# Antibody Fv mutations against a Thalassospira aldolase

Target, aldolase from Thalassospira: MSDKRLKSFAAKASHSESQHFAEVQRDFVVSIRRNRKLAHWVTEVLGLEKGNDYFSQLNDADLRAAGSDVVVDKVLADLRDRGLELSRADVKAKLEAFEHAAREEYDRENPTVP

Starting Fv, with heavy (H:) and light (L:) chains each numbered sequentially: VH: QVQLQQSGPGLVKPSGTLSLTCAVSGAAKNYKSRYSWVRQSPGRGLEWIGGILGFPYDFYSPSLKSRVTMSVDQPKNQFSLHLTSVTAADTAVYYCARAARKDEYWGQGTLVTVSS VL: DIQLTQSPSSLSVSVGDRVTITCRASQAILDNLAWYQQKPGKAPKLLLYAASTQASGVPSRFSGSGSGTDFTLTISSLQPEDFATYYCQHSGLMQFFGGGTKVEIK

This is the structural model for those sequences.
């Protein structure tokens, strides 16, 4: 991940704007990292071909509505289309676990300044 | 209403750098968005150059990856394309686009000609 | 890389006709296909995403179907403003376009 554009972006903003953009960036990055973990799991569970790029598909779905329900519903539909009988609650639990892991991962890599 | 305004020079010398900027107005702040650059030529049709899915995730066409850089200025709601070492094969109409929710908006296009 | 093959490359039709355009992917892509309309001198306009979901403001006469490798765009009753070139696209972060289908007045 190139950080030149991040540094240029942050360096030209005021302190308040820099803090706001960092918070927005954190939320976006966490959601994208969550989607990568979720996509890896779905790819393995469904045996998808490597060219399928389920990560890209999840992020496209995530783009289309506020919140994560659209991602849960897409995963659930794809699993059911392939004959897997996971409940919506099971898929939501997976999403939440991967989101938690993504947030911890991001925070370790991007510690806040005391 | 969301509008994308493109700017940048329409003539670039061979081996130079093509640089374009796209300014987005009227778009809701804080929505996850995909920003893209696409070009079109008679011989190659529509060709995706690259995109940014929520800063800082950026992706590039494999065929252009070594020559392309994109950047975002989020306070100004602008994103830019830089393509280095251009040749006549890079002559095309260049479009920027932004997708969010059920909407996708495109700039009007910029004809960039690579010529001595 | 995913290759998209559209057919036909061009189509001569009359107002009111039902128009069907196909797009075939070189490998399965689930429902990750978008359709665009482009008129001469204008930018492409998104019609459908996720194979069958209409983008904002798109008339109901545009519908899409398919999953896996074979996808179809249907215009149920062609209107005068629908003469254009139509492109399929493998949608997502990496966006590969088909070669286009020109829909012309007969």
């Amino acid at each position: 991940m190139s950080d030149k554009r991040l540094k240029s972006f942050a360096a030209k903003a005021s302190h308040s704007e820099s803090q706001h953009f960092a918070e927005v960036q954190r939320d976006f990055v966490v959601s994208i990292r969550r989607n990568r973990k979720l996509a890896h799991w779905v790819t393995e569970v469904l045996g998808l071909e490597k060219g399928n790029d389920y990560f890209s598909q999840l992020n496209d779905a995530d783009l289309r509505a506020a919140g994560s329900d659209v991602v849960v519903d897409k995963v659930l539909a794809d699993l059911r289309d392939r004959g897997l009988e996971l409940s919506r609650a099971d898929v939501k639990a997976k999403l939440e676990a991967f989101e938690h892991a993504a947030r911890e991962e991001y925070d370790r890599e991007n510690p806040t300044v005391p | 209403q969301v509008q994308l305004q493109q700017s940048g020079p329409g003539l670039v010398k061979p081996s130079g750098t093509l640089s374009l900027t796209c300014a987005v107005s009227g778009a809701a702040k804080n929505y996850k968005s995909r920003y893209s650059w696409v070009r079109q030529s008679p011989g190659r049709g529509l060709e995706w150059i690259g995109g940014i899915l929520g800063f800082p995730y950026d992706f590039y066409s494999p065929s252009l990856k070594s020559r392309v850089t994109m950047s975002v200025d989020q306070p100004k709601n602008q994103f830019s394309l830089h393509l280095t070492s251009v040749t006549a094969a890079d002559t095309a109409v260049y479009y920027c686009a932004r997708a969010a929710r059920k909407d996708e908006y495109w700039g009007q296009g910029t004809l960039v000609t690579v010529s001595s | 890389d995913i290759q998209l093959t559209q057919s036909p490359s061009s189509l001569s039709v009359s107002v009111g006709d039902r128009v069907t355009i196909t797009c075939r992917a070189s490998q399965a892509i689930l429902d990750n296909l978008a359709w665009y309309q482009q008129k001469p001198g204008k930018a492409p306009k998104l019609l459908l995403y996720a194979a069958s979901t209409q983008a904002s403001g798109v008339p109901s006469r545009f519908s899409g179907s398919g999953s896996g490798t074979d996808f179809t765009l249907t215009i149920s009753s062609l209107q005068p403003e629908d003469f254009a070139t139509y492109y399929c696209q493998h949608s997502g972060l990496m966006q590969f376009f088909g070669g286009g289908t020109k829909v012309e007045i007969k």

Every structure and binding effect described here is a computational prediction, not a measurement.

## L:L93N

With L:L93N on the binder, predicted binding is about level with the template, the best design so far, which is retained. In CDR-L3, leucine rests against target F55 and S56. Asparagine gives up F55 but keeps the S56 contact and its backbone hydrogen bond, so a hydrophobic side chain seems unnecessary here.

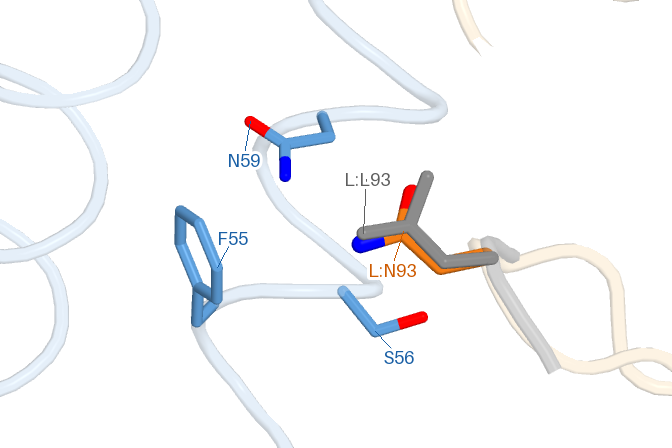
L:L93N near target F55, S56 and N59, with the old side chain gray, the new one orange and target residues blue. Throughout, dashed lines are the polar contacts of just the one model drawn; the discussion ignores those that don't recur across predictions.

## H:L53N/L:Y49W

The predicted change in binding for H:L53N/L:Y49W is a large decrease, and the template stands. H:L53 in CDR-H2 lies against target I32 and N59, and framework residue L:Y49 against target R64. The mutant cannot be placed reliably on the target. Lost hydrophobic surface or crowding by tryptophan could each be responsible.

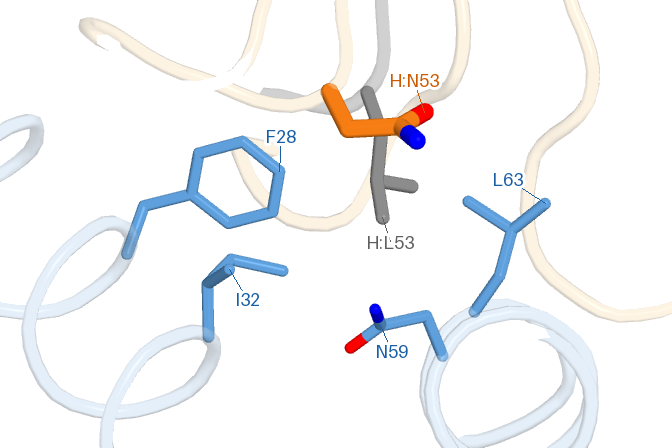
H:L53N with target F28, I32, N59 and L63.

## H:L53F/H:G54S

H:L53F/H:G54S probably leaves the binder holding the target more tightly, as modelled, and becomes the template. Where leucine met target I32 and N59, phenylalanine lies along N59, D60 and L63 on one helix. Its CDR-H2 neighbor, a glycine without steady contact, becomes a serine that grazes target F28 and I32. The broad ring may cover the helix better, although the two mutations are not separated.

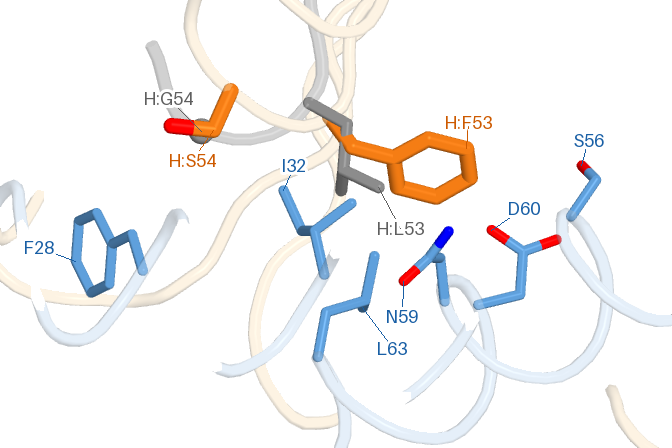
H:L53F/H:G54S among target F28, I32, S56, N59, D60 and L63.

## H:R34I/L:N32Y

H:R34I/L:N32Y sends predicted binding far below the template and is discarded. H:R34 in CDR-H1 forms a salt bridge with target D60, while L:N32 in CDR-L1 hydrogen-bonds to target Q57 and K74. The mutant has no trustworthy bound structure. Isoleucine cannot pair with a carboxylate, and tyrosine may be too bulky for asparagine's place, so either could contribute.

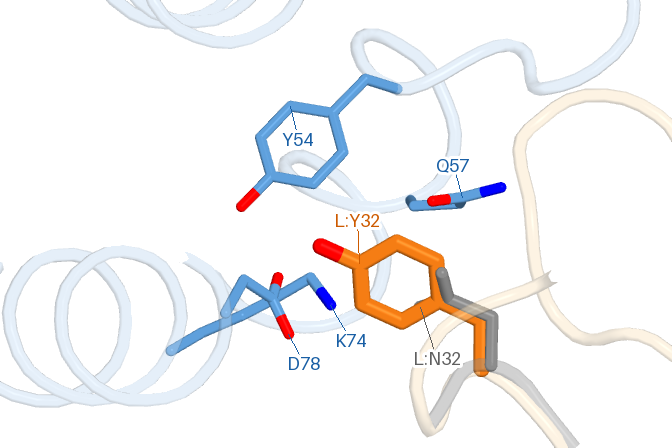
L:N32Y, laid onto the earlier design's pose, with target Y54, Q57, K74 and D78.

## H:Y57I

For H:Y57I, the computed change in binding is a decrease, so tyrosine stays. This CDR-H2 ring touches a hydrophobic patch formed by target V29, I32 and F55. Isoleucine keeps I32 and F55 but misses V29, suggesting that the patch calls for reach as well as hydrophobicity.

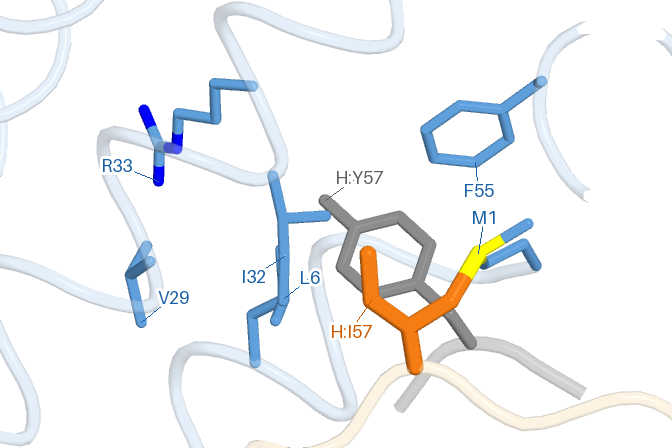
H:Y57I with target M1, L6, V29, I32, R33 and F55.

## H:R101L/L:N32D

H:R101L/L:N32D is expected to leave the binder attached far less tightly and is not kept. H:R101 in CDR-H3 makes backbone hydrogen bonds with target L63 and R64 and touches the loop residues A65 and A66. Leucine loses the R64 bond and the A66 contact. On the light chain, aspartate loses asparagine's hydrogen bonds to target Q57 and K74 and brings negative charge near target D60. The binder also shifts position. Repulsion is plausible, but both mutations remain suspects.

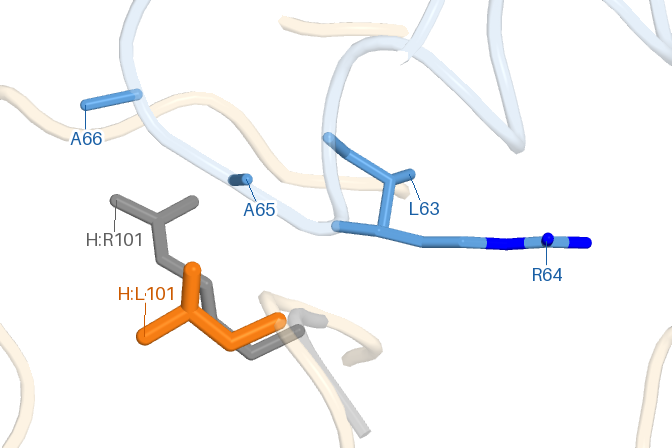
H:R101L beside target L63, R64, A65 and A66.

## H:A99R

With H:A99R, predicted binding is sharply down, and the template is unchanged. The CDR-H3 alanine only brushes target L63 and R64, and the arginine mutant yields no dependable pose. A long cationic side chain may lack room here or be repelled by R64. A light contact does not guarantee free space.

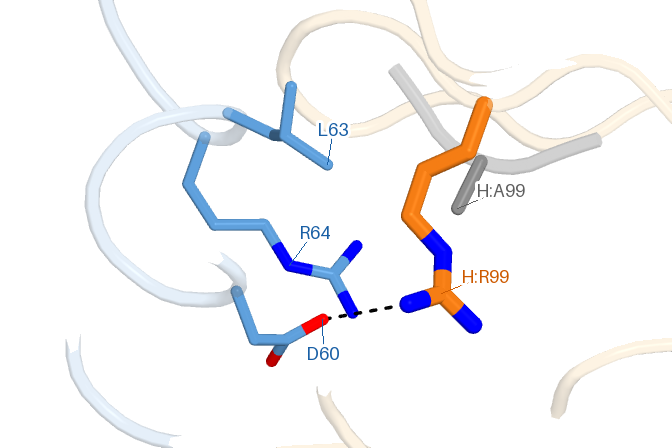
H:A99R with target D60, L63 and R64.

## H:R101F

The modelled effect of H:R101F on binding is a large decrease, so arginine remains. Phenylalanine preserves the backbone hydrogen bonds with target L63 and R64, lies against R64 and A65, and loses A66. These modest differences do not explain so large a drop. Since the leucine-containing mutant also fares badly, arginine's charge or flexibility may matter.

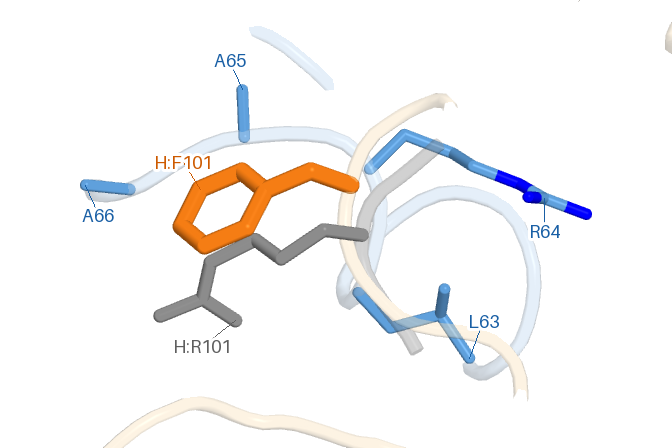
H:R101F beside target L63, R64, A65 and A66.

## H:F53Y/H:Y57G

H:F53Y/H:Y57G probably leaves the binder far more loosely bound, by prediction, and is set aside. H:Y53 keeps phenylalanine's contacts with target N59 and L63 and adds a hydrogen bond to D60. Glycine, however, abandons the target patch of V29, I32 and F55, and the pose moves. Losing the H:Y57 ring is a likely cause, given the isoleucine result, but the new hydroxyl is not tested alone.

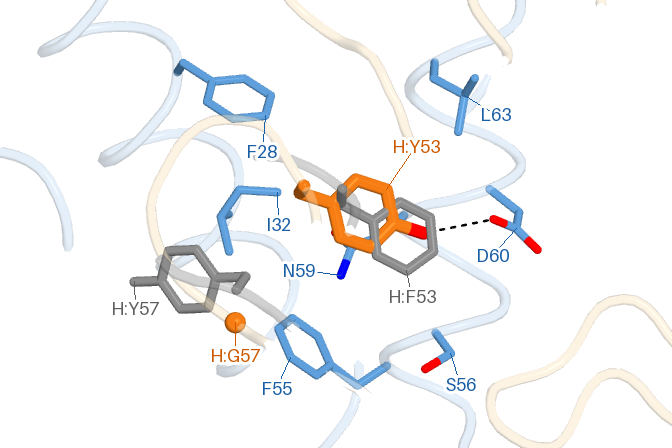
H:F53Y/H:Y57G with target F28, I32, F55, S56, N59, D60 and L63.

## H:F53D/H:A99N

Under H:F53D/H:A99N, predicted binding falls well below the template, which is kept. Aspartate withdraws from the ring's contacts along target N59, D60 and L63, only skimming I32 and N59. H:N99 brushes target L63 and R64 much as alanine does. The contacts point toward H:D53, which is short and shares the charge of target D60, although H:A99N may add to the loss.

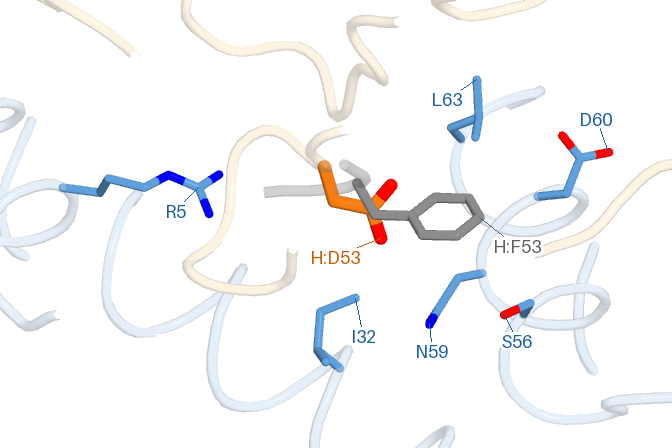
H:F53D with target R5, I32, S56, N59, D60 and L63.

## L:L30F/L:L93N

The predicted change in binding for L:L30F/L:L93N is an increase, and both mutations enter the template. In CDR-L1, leucine touches only target Y54, whereas phenylalanine also reaches L46, L48, D78 and R82. L:N93 gives up leucine's contact and backbone hydrogen bond with target D53 and just grazes S56. Because L:L93N alone makes little difference on the starting design, the gain probably comes from the ring filling a partly hydrophobic recess.

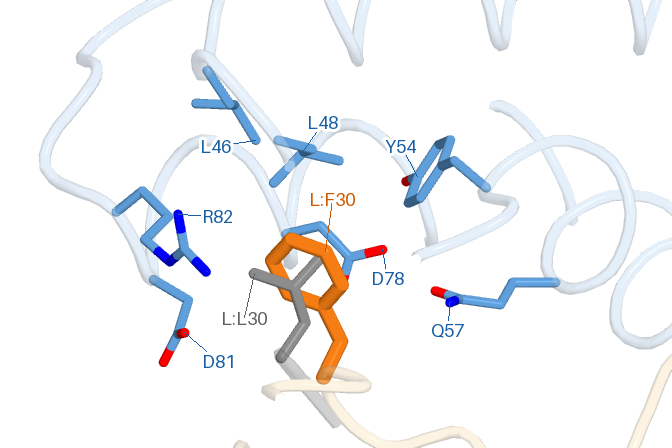
L:L30F among target L46, L48, Y54, Q57, D78, D81 and R82.

## H:Y31L/H:R34G

H:Y31L/H:R34G is expected to leave the binder gripping much less tightly and is dropped. At H:31 in CDR-H1, tyrosine and leucine both make only glancing contact with target F28. Glycine at H:34 removes the salt bridge to target D60, and a new one between H:E104 and target R64 does not appear to compensate. As with H:R34I/L:N32Y, the missing arginine is a plausible cause.

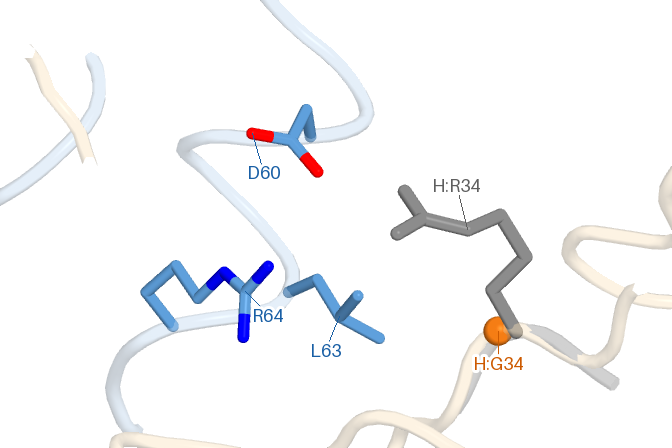
H:R34G with target D60, L63 and R64.

## H:P56V

With H:P56V, predicted binding is up, and the mutant becomes the template. The CDR-H2 proline has no steady target contact at this stage, while valine nestles against Q25, F28 and V29 on a target helix. Its branched, nonpolar side chain seems to suit this face, and removing proline may let the loop adjust. Elsewhere, H:N30 gains target V24 and H:K32 gains hydrogen bonds to the backbone of target D62 and A65, while H:R101 loses A65 and A66.

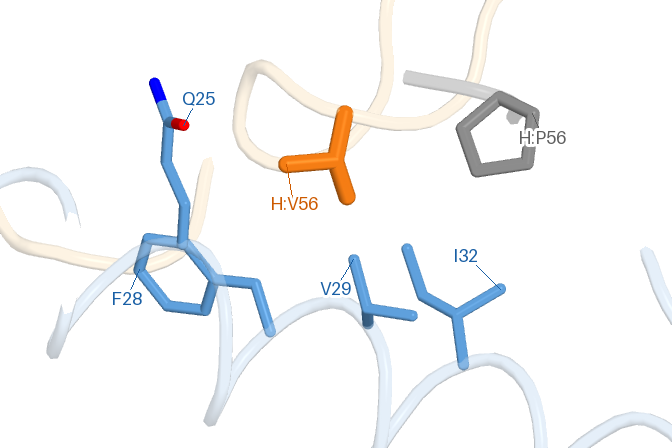
H:P56V, with the old binder laid onto the new pose, beside target Q25, F28, V29 and I32.

## L:F30M

L:F30M brings essentially no computed change in binding, so phenylalanine stays. Methionine retains target L48, Y54 and D78 while releasing L46 and R82. A long, flexible hydrophobic side chain apparently fills enough of this recess, and aromaticity is not required.

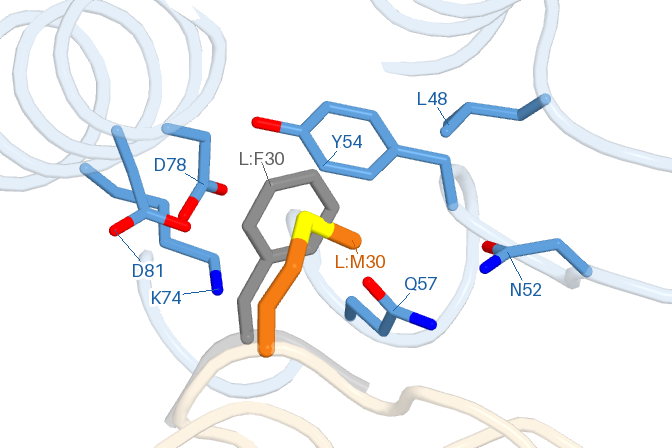
L:F30M with target L48, N52, Y54, Q57, K74, D78 and D81.

## H:Y31L/L:Y49F

H:Y31L/L:Y49F probably leaves the binder about as tightly bound, as modelled, and the template is retained. H:L31 skims target F28 as tyrosine does, and L:F49 keeps the ring contact with target R64. Neither hydroxyl seems important. This tolerance also points to H:R34G as the costly half of H:Y31L/H:R34G.

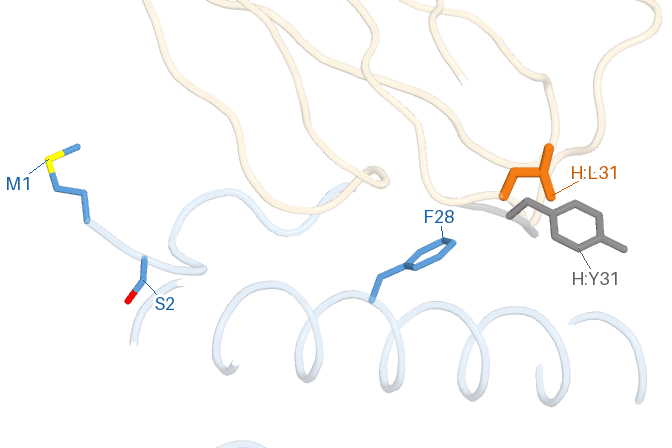
H:Y31L with target M1, S2 and F28.

## H:K32Y/H:F55L

H:K32Y/H:F55L takes predicted binding far down and is not adopted. H:K32 in CDR-H1 forms a salt bridge with target D62 and hydrogen-bonds to the backbone of D62, A65 and G67, where a helix turns into a loop. Tyrosine touches target F28 and D62 and bonds to S31, but cannot reproduce that charged network. In CDR-H2, H:L55 loses phenylalanine's contact with target F28 and only brushes F9. The lysine looks like the greater loss, though this pair cannot establish it.

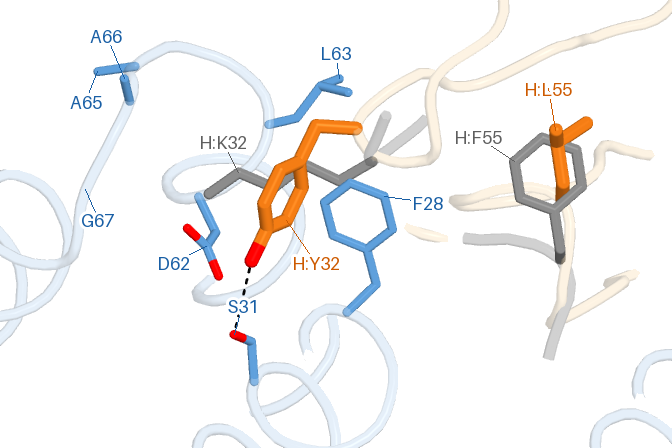
H:K32Y/H:F55L with target F28, S31, D62, L63, A65, A66 and G67.

## H:F55G/L:S91G

For H:F55G/L:S91G, the predicted change in binding is negligible, and the template stays. Glycine at H:55 gives up target F28, while L:91 in CDR-L3 grazes target D60 as either serine or glycine. The H:F55 ring thus appears dispensable, which strengthens the inference that H:K32Y drives the preceding loss.

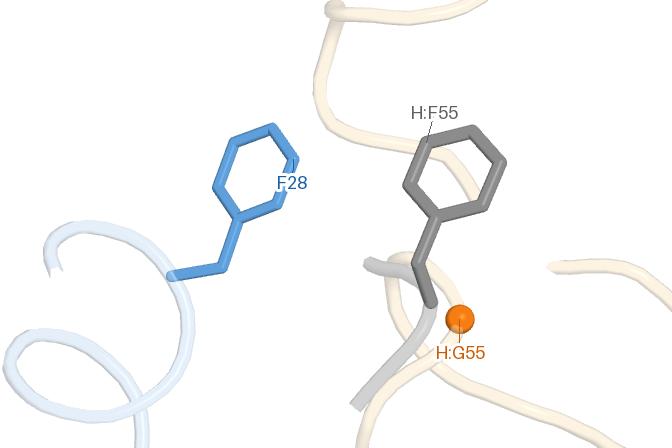
H:F55G beside target F28.

## The final design

The best design carries H:L53F/H:G54S/H:P56V/L:L30F/L:L93N. It is predicted to bind far better than the starting Fv, with a confidently modelled interface.

Final sequence: VH: QVQLQQSGPGLVKPSGTLSLTCAVSGAAKNYKSRYSWVRQSPGRGLEWIGGIFSFVYDFYSPSLKSRVTMSVDQPKNQFSLHLTSVTAADTAVYYCARAARKDEYWGQGTLVTVSS VL: DIQLTQSPSSLSVSVGDRVTITCRASQAIFDNLAWYQQKPGKAPKLLLYAASTQASGVPSRFSGSGSGTDFTLTISSLQPEDFATYYCQHSGNMQFFGGGTKVEIK

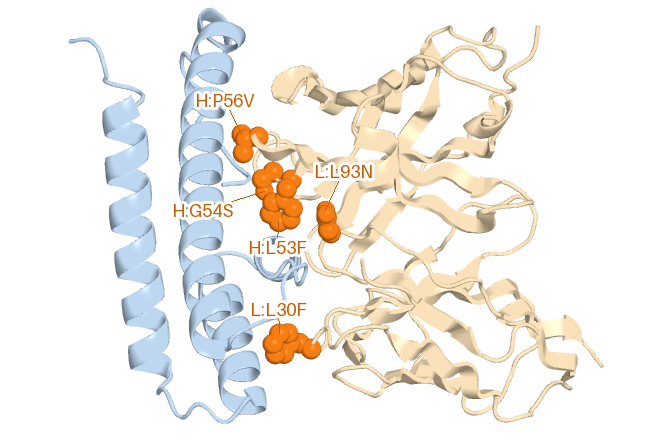
The whole final complex, with the target pale blue, the binder pale orange and side chains that differ from the start as orange spheres.

## What this target wants from a binder

The predictions favor well-fitted hydrophobic side chains at the main packing sites. These are phenylalanine at H:53 along target N59, D60 and L63, valine at H:56 against Q25, F28 and V29, and tyrosine at H:57 by I32 and F55. At L:30, either phenylalanine or methionine suits the target recess around L48 and Y54.

They also favor keeping the polar anchors: H:K32 at target D62 and the adjoining loop, H:R34 at target D60, and L:N32 at target Q57 and K74. This evidence comes from double mutants, so each share is inferred. Single mutants support keeping arginine at H:101 and alanine at H:99, both beside target L63 and R64. Positions H:31, H:55, L:91 and L:93 appear more forgiving, and L:49 accepts phenylalanine.

The changes to avoid, on these predictions, are removing the positive charges that face target D60 and D62, placing acids near D60, putting short polar residues at H:53, shrinking H:Y57, introducing arginine at H:99 and making H:101 hydrophobic.